# Fitting a helical minibinder to a DUF86 protein

How can a binder cover a surface where aromatic rings lie among acidic side chains? The rings invite nonpolar packing, while the carboxylates need water or polar partners. An 81-residue minibinder faces this problem on a bacterial DUF86 domain-containing protein.

Target: MSENSFLAKIDFILEMIENIELIVNRHKGIVETLEDIEGQMAVLMAISQIGETLKKLDDTLIEEYDLKEDKEGAYYTRNYIVHDYEGVDLGFIENILREYLPNLKNKILKIKSDF

Starting binder: MMTKREEYEALYREWEEIMRRSLAAAGAALRRFIDEEDLPADLADFLRRIERRLARGDGPDLFVFVYAALMALADDDDDDD

This is the structural model for those sequences.
């Protein structure tokens, strides 16, 4: 795979994170976003896209940037959302947004700065 | 009689210890689950890596993914007789 293909995927992940941040800010908070059906659907789609895109990243670069658990965990999350969409635990989604996503963003920004 | 500063410092240290013991308990429980269950190799490897990170204070944010991994295991079990 070309370096441009990797960077395009990284840019897409960053875009999805920034979309989530915009949506959350518009609703004045994570809980408020997830209580609104349009906000909830947009966030779940963005999380799913992040997981799917991480799965496609080159394994050498995954290892270099310490993303193996991110890749595997985010893809488990994508599969969970797609399989049980109506039964998705919103507390789990809140934990993704609050506890995990900021750290992923920092890793993504560091990757971009190296290129 | 303690000053308010001393009182609040003592409360904060107590809360820190509760969090430390809670994380250690969660790590021990996860390790026991991995050791006792007959897990698919990839899932066991993933959970073990999460547990090891938790034990060294590295990447506790990744623990959230244990939930999604367990849901994947539950789905596979539903497909087996």
């Amino acid at each position: 795979m070309s370096e441009n293909s990797f960077l395009a995927k990284i840019d897409f992940i960053l875009e999805m994170i920034e979309n989530i941040e915009l949506i959350v800010n518009r609703h004045k908070g994570i809980v408020e976003t997830l209580e609104d059906i349009e906000g909830q659907m947009a966030v779940l789609m963005a999380i799913s896209q992040i997981g799917e895109t991480l799965k496609k990243l080159d394994d050498t670069l995954i290892e270099e940037y310490d993303l193996k658990e991110d890749k595997e965990g985010a893809y488990y999350t994508r599969n969970y959302i797609v399989h049980d969409y109506e039964g998705v635990d919103l507390g789990f989604i809140e934990n993704i947004l609050r506890e995990y996503l900021p750290n992923l963003k920092n890793k993504i920004l560091k990757i971009k700065s190296d290129f | 009689m303690m000053t308010k500063r001393e009182e609040y410092e003592a409360l904060y240290r107590e809360w820190e210890e509760i969090m430390r013991r809670s994380l250690a308990a969660a790590g021990a429980a996860l390790r026991r689950f991995i050791d006792e269950e007959d897990l698919p190799a990839d899932l066991a490897d993933f959970l073990r890596r999460i547990e090891r990170r938790l034990a060294r204070g590295d990447g506790p944010d990744l623990f959230v993914f244990v939930y999604a991994a367990l849901m994947a295991l539950a789905d596979d079990d539903d497909d087996d007789d």

All structures and binding effects here are computed, not measured. Substitutions are always in the binder, and each variant is built from and compared with the best design so far.

## 1. L43P+F65Y

Problem: Binder L43, in helix 3, touches target Y76, while F65, in helix 4, covers target G73, A74 and Y100. What do proline and tyrosine do here?

Solution: The variant scores far below the start and has no reliable bound arrangement. Proline may disrupt the helix, or the added hydroxyl may crowd a close fit.

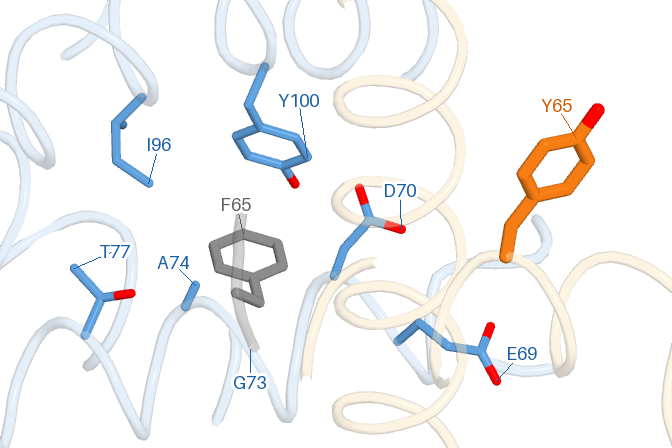
F65Y overlaid on the earlier pose near target G73, A74 and Y100, with the old side chain gray, the new orange and target residues blue. The close-ups each come from a single predicted structure, whose polar contacts are dashed; only those that persist from model to model count as bonds in the text.

## 2. L43R+F65I

Problem: Can arginine replace L43 against target Y76, with isoleucine replacing F65 over target G73, A74 and Y100?

Solution: Predicted affinity is far lower, and the binder's placement is uncertain. Branched isoleucine may fit poorly where a flat ring lay, though arginine could also contribute.

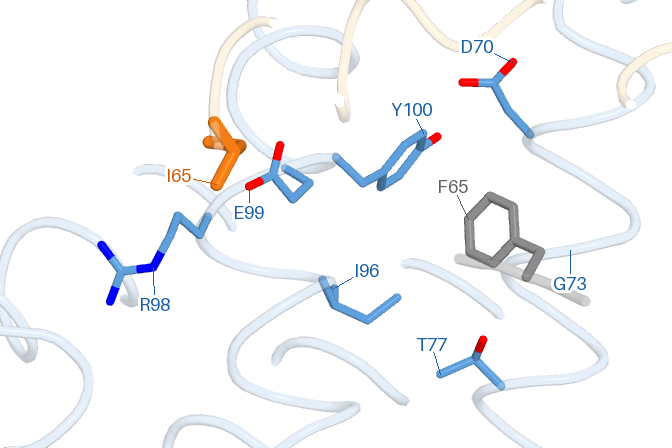
F65I overlaid on the earlier pose near target G73 and Y100.

## 3. D61S+A68G

Problem: In helix 4, D61 touches target Y100 and hydrogen-bonds to N103, while A68 rests against target Y76, T77 and F92. What happens when both shrink?

Solution: The modelled interface deteriorates. S61 keeps the hydrogen bond but leaves Y100, and G68 only grazes target Y76, Y80 and F92. Reduced packing and glycine's flexibility are plausible causes.

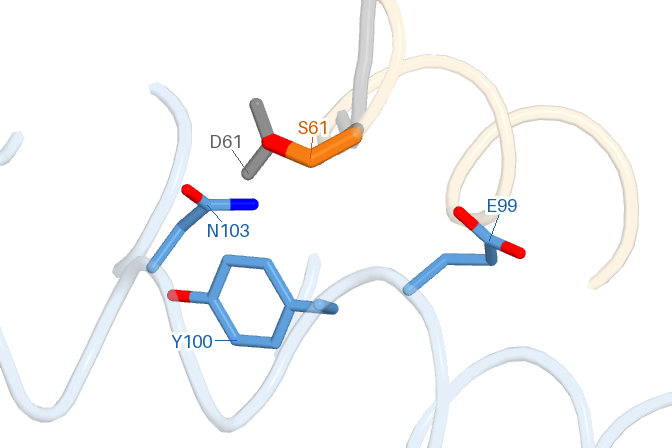
D61S beside target E99, Y100 and N103.

## 4. R49K+R53K

Problem: In helix 3, R49 forms salt bridges with target E69 and E72, and R53 with target D66 and E69. How do lysines compare?

Solution: The model finds binding far less likely and cannot place the binder confidently. Charge is conserved, so arginine's broad hydrogen-bonding group may matter at one or both positions.

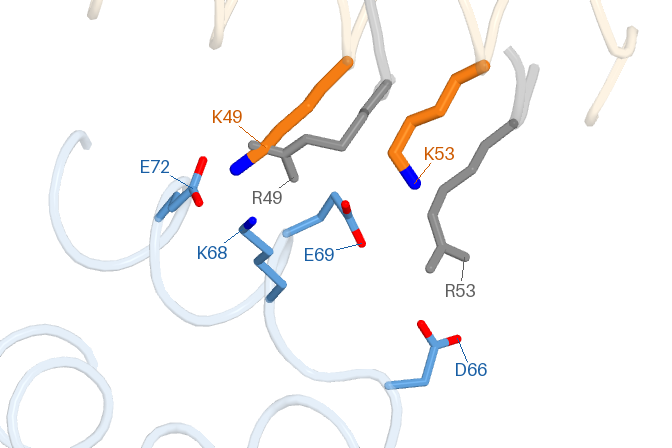
R49K+R53K overlaid on the earlier pose near target D66, K68, E69 and E72.

## 5. R49V+L62K

Problem: R49 bridges target E69 and E72 but lies near the target's positive K68. L62, in helix 4, touches target E69, D70 and Y100. What follows from moving a positive charge from 49 to 62?

Solution: The variant scores above the start and becomes the best design so far. V49 touches E69, and K62 touches E69 and Y100 near the target's like-charged K107. Binder R5 and R13 gain salt bridges to target D84 and D89, respectively. These may help, as may lysine's acidic surroundings, but neither substitution is isolated.

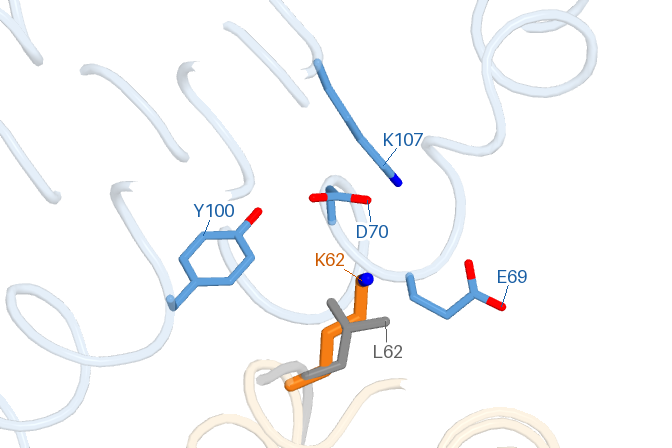
L62K among target E69, D70, Y100 and K107.

## 6. D61A+F65V

Problem: D61 hydrogen-bonds to target N103, and F65 now meets target G73, A74, I96 and Y100. How do small nonpolar replacements fare?

Solution: This is expected to be a far weaker binder, with no dependable pose. Alanine cannot make the side-chain hydrogen bond, and valine probably leaves the ring's space underfilled.

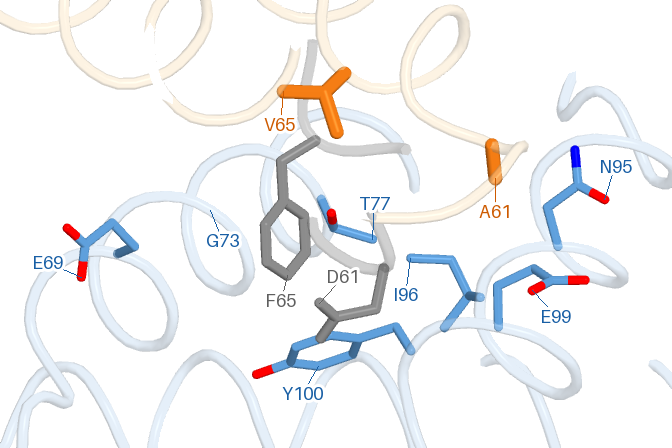
D61A+F65V overlaid on the earlier pose near target G73, I96 and Y100.

## 7. F46T+D61H

Problem: F46, in helix 3, spans target E69, E72, G73 and Y76, while D61 bonds to target N103. What do threonine and histidine change?

Solution: The variant scores far below the best design so far, and no clear complex emerges. Threonine likely covers less surface, though histidine may share the blame.

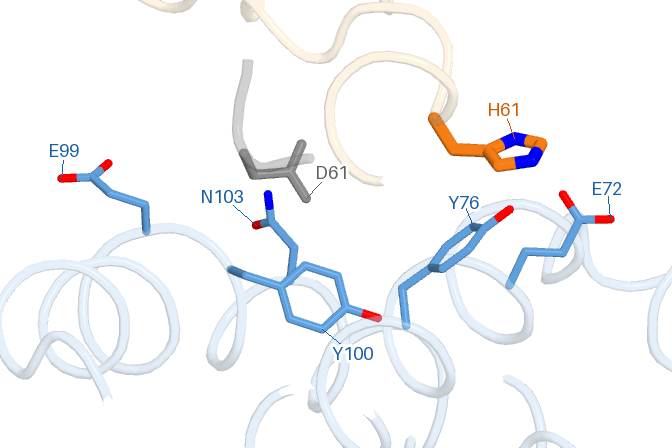
D61H overlaid on the earlier pose near target Y100 and N103.

## 8. E16Q+V49R

Problem: E16, in helix 1, hydrogen-bonds to target N95, and V49 touches target E69. What if the acid becomes an amide and arginine returns?

Solution: Predicted affinity is higher, and both substitutions carry forward alongside L62K. Q16 only brushes N95, while R49 regains salt bridges to target E69 and E72. These plausibly outweigh repulsion from target K68, although removing a negative charge may also suit this acidic site.

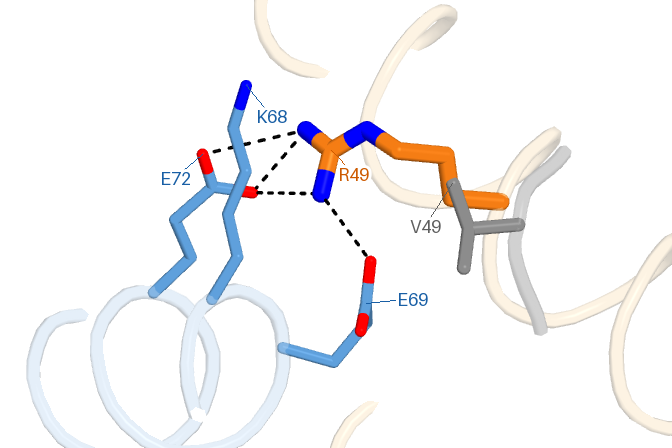
V49R beside target K68, E69 and E72.

## 9. R13N+F65D

Problem: R13, in helix 1, pairs with target D89, and F65 lies on target G73 and Y100. How do asparagine and aspartate compare?

Solution: By the model, binding is far less likely, and the pose is unresolved. Burying a carboxylate in place of a ring is probably costly, and asparagine cannot form a salt bridge.

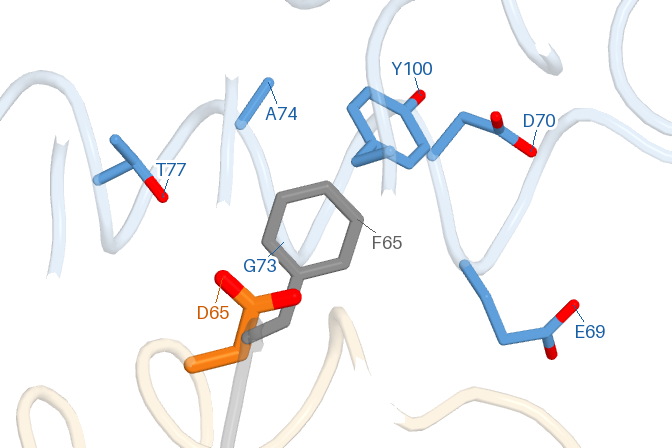
F65D overlaid on the earlier pose near target D70, G73 and Y100.

## 10. E51A+D61H

Problem: E51, in helix 3, has no lasting target contact, while D61 touches target Y100 and N103. What is the effect of alanine and histidine?

Solution: Predicted affinity is much lower. A51 makes no steady contact either, and H61 keeps both neighbours. Binder R5 loses its salt bridge to target D84, while K62 gains one to target D70. These contacts do not readily explain so large a drop.

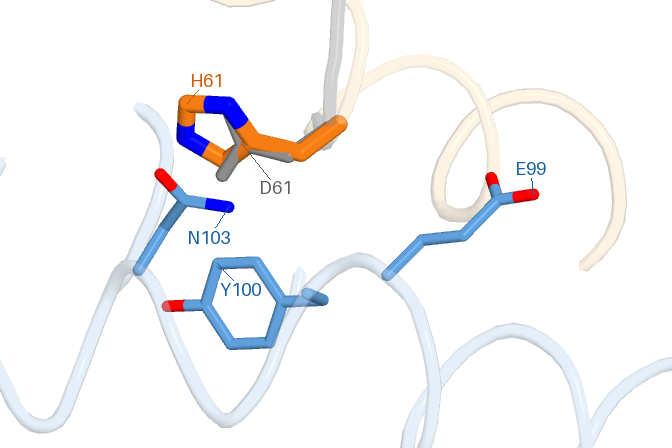
D61H beside target E99, Y100 and N103.

## 11. R49Q+Y67W

Problem: R49 bridges target E69 and E72. Y67, in helix 4, meets target Y80 and F92 and hydrogen-bonds to D89. What do an amide and a larger ring bring?

Solution: A much weaker binder is expected, with no trustworthy placement. Tryptophan adds bulk and lacks the hydroxyl, while glutamine removes a charge; either could be responsible.

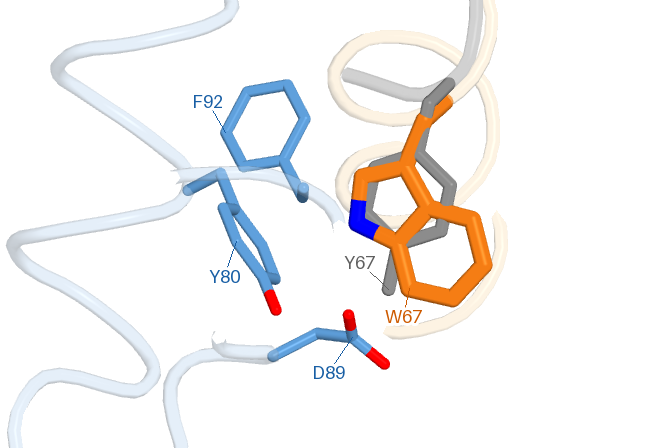
Y67W with target Y80, D89 and F92.

## 12. R49H+R53K

Problem: Between them, R49 and R53 pair with target D66, E69 and E72. Can histidine and lysine take over?

Solution: The variant scores far below the best design so far, without a settled pose. Histidine is mostly neutral and lysine offers fewer hydrogen bonds, which may loosen the hold on these acids.

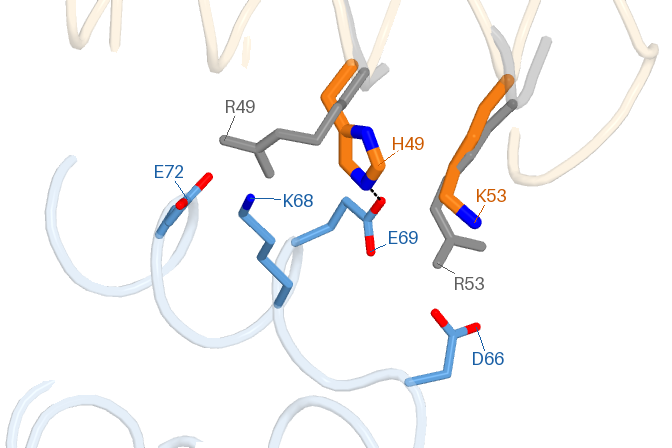
R49H+R53K with target D66, K68, E69 and E72.

## 13. D42Y+R49D

Problem: D42, in helix 3, grazes target Y76, and R49 sits among target K68, E69 and E72. What follows from adding a ring and reversing a charge?

Solution: The modelled interface deteriorates sharply. Y42 lies against Y76 and D49 pairs with K68, but D49 also faces E69 and E72. Repulsion there probably outweighs the new contacts.

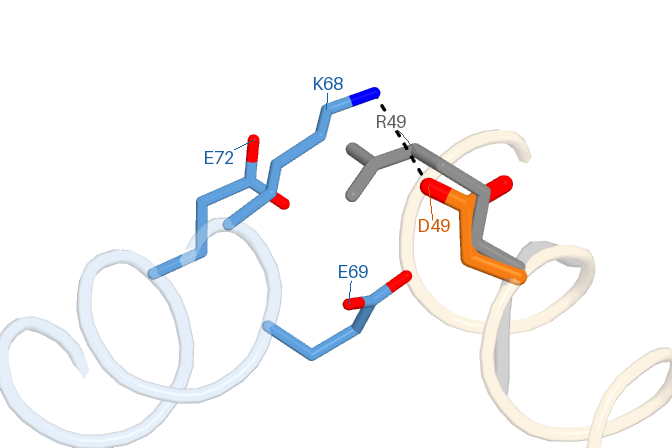
R49D beside target K68, E69 and E72.

## 14. I50F+F65L

Problem: I50, in helix 3, touches target E69, and F65 covers target G73 and Y100. What if the first gains a ring and the second gives one up?

Solution: Predicted affinity is lower. Both new residues keep those partners, although binder D61 loses contact with Y100. Leucine may match the surface less closely than a ring, but F50 could also contribute.

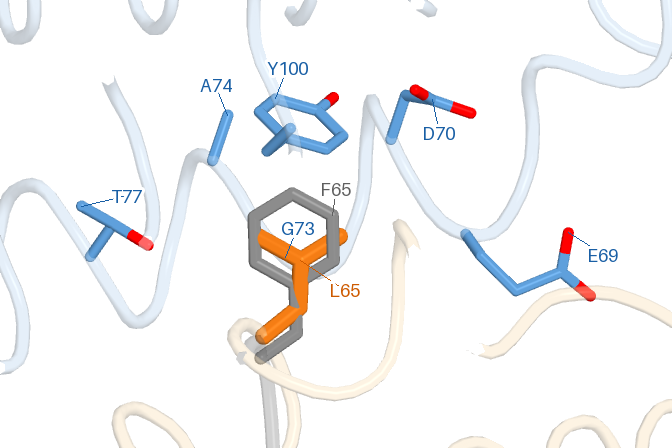
F65L near target G73, A74 and Y100.

## 15. F46I+A68R

Problem: F46 spans target E69, E72, G73 and Y76, and A68 meets target Y76, T77 and F92. How do isoleucine and arginine fit?

Solution: The model makes binding far less likely and offers no firm arrangement. Arginine probably overfills alanine's space, and isoleucine may cover less than the ring.

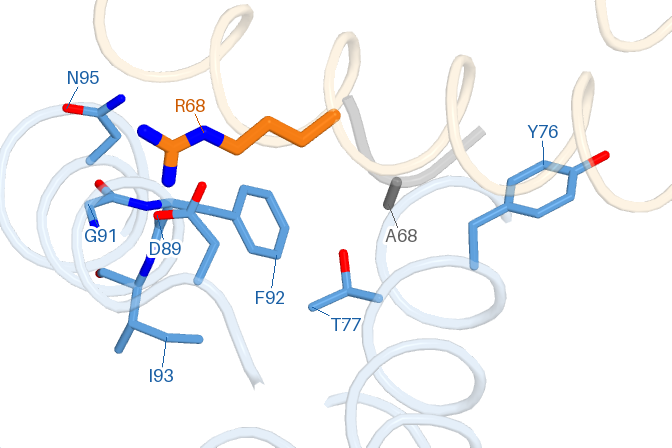
A68R overlaid on the earlier pose near target Y76, T77 and F92.

## 16. I50R+A69V

Problem: I50 touches target E69, and binder A69, in helix 4, touches target Y76. What do added charge and bulk achieve?

Solution: The modelled interface deteriorates greatly. V69 still meets Y76, but R50 hardly reaches E69, and binder F46 and R49 lose their packing against that acid. Either substitution may be nudging helix 3 out of place.

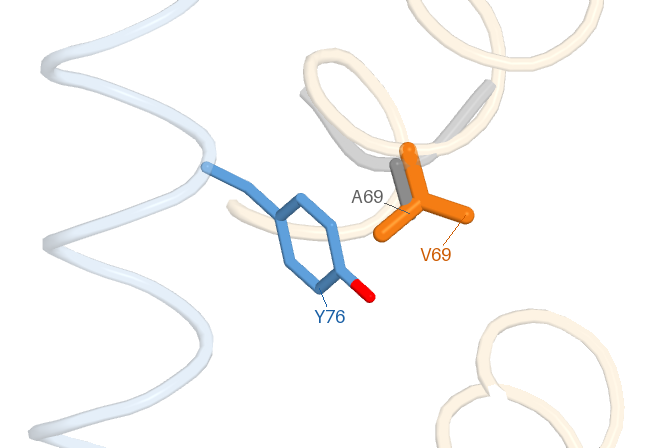
A69V beside target Y76.

## 17. D42E+V64L

Problem: D42 grazes target Y76, and V64, in helix 4, contacts target F92, N95 and I96. What happens when each grows by one carbon?

Solution: The modelled interface improves, and both substitutions are kept. E42 still only brushes Y76, while L64 contacts N95 and I96 but leaves F92. Binder D61 regains its hydrogen bond to target N103, and F65 its contact with target A74. Helix 4 may sit more snugly, though neither substitution can be credited alone.

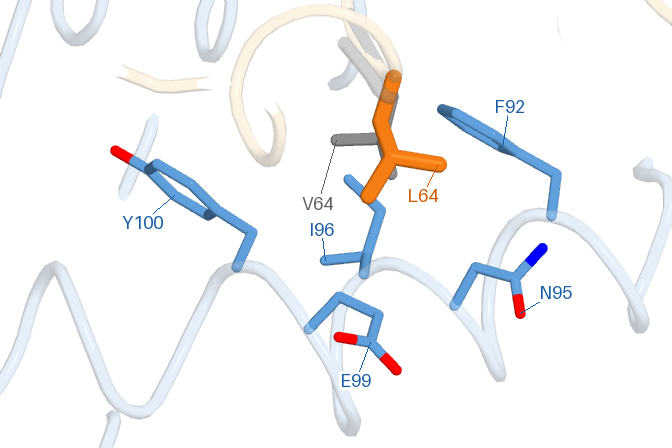
V64L near target F92, N95 and I96.

## What this target wants

Variant 17 is the best design overall. It carries E16Q+D42E+L62K+V64L and scores far above the start, with a confidently predicted interface.

Final binder: MMTKREEYEALYREWQEIMRRSLAAAGAALRRFIDEEDLPAELADFLRRIERRLARGDGPDKFLFVYAALMALADDDDDDD

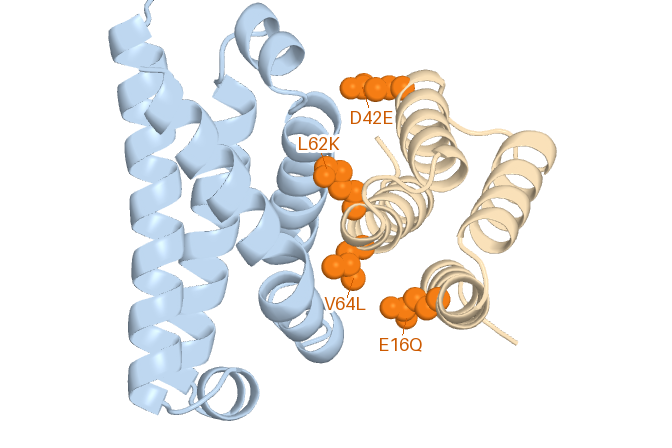
The final complex, with the target pale blue, the binder pale orange and side chains that differ from the start as orange spheres.

Because substitutions come in pairs, preferences at single positions remain inferences. The predictions favor phenylalanines at binder positions 46 and 65, where target G73 leaves room for flat rings, and alanines at 68 and 69 against target Y76. Around this core they favor leucines at 43 and 64, tyrosine at 67 against target Y80 and F92, and aspartate at 61 beside target N103.

For the target's acids, the predictions favor arginines at 49 and 53 facing D66, E69 and E72, with lysine at 62, although valine at 49 appears tolerated alongside that lysine. They argue against an acid at 49, histidine at 61, replacing either phenylalanine, or resizing the two alanines.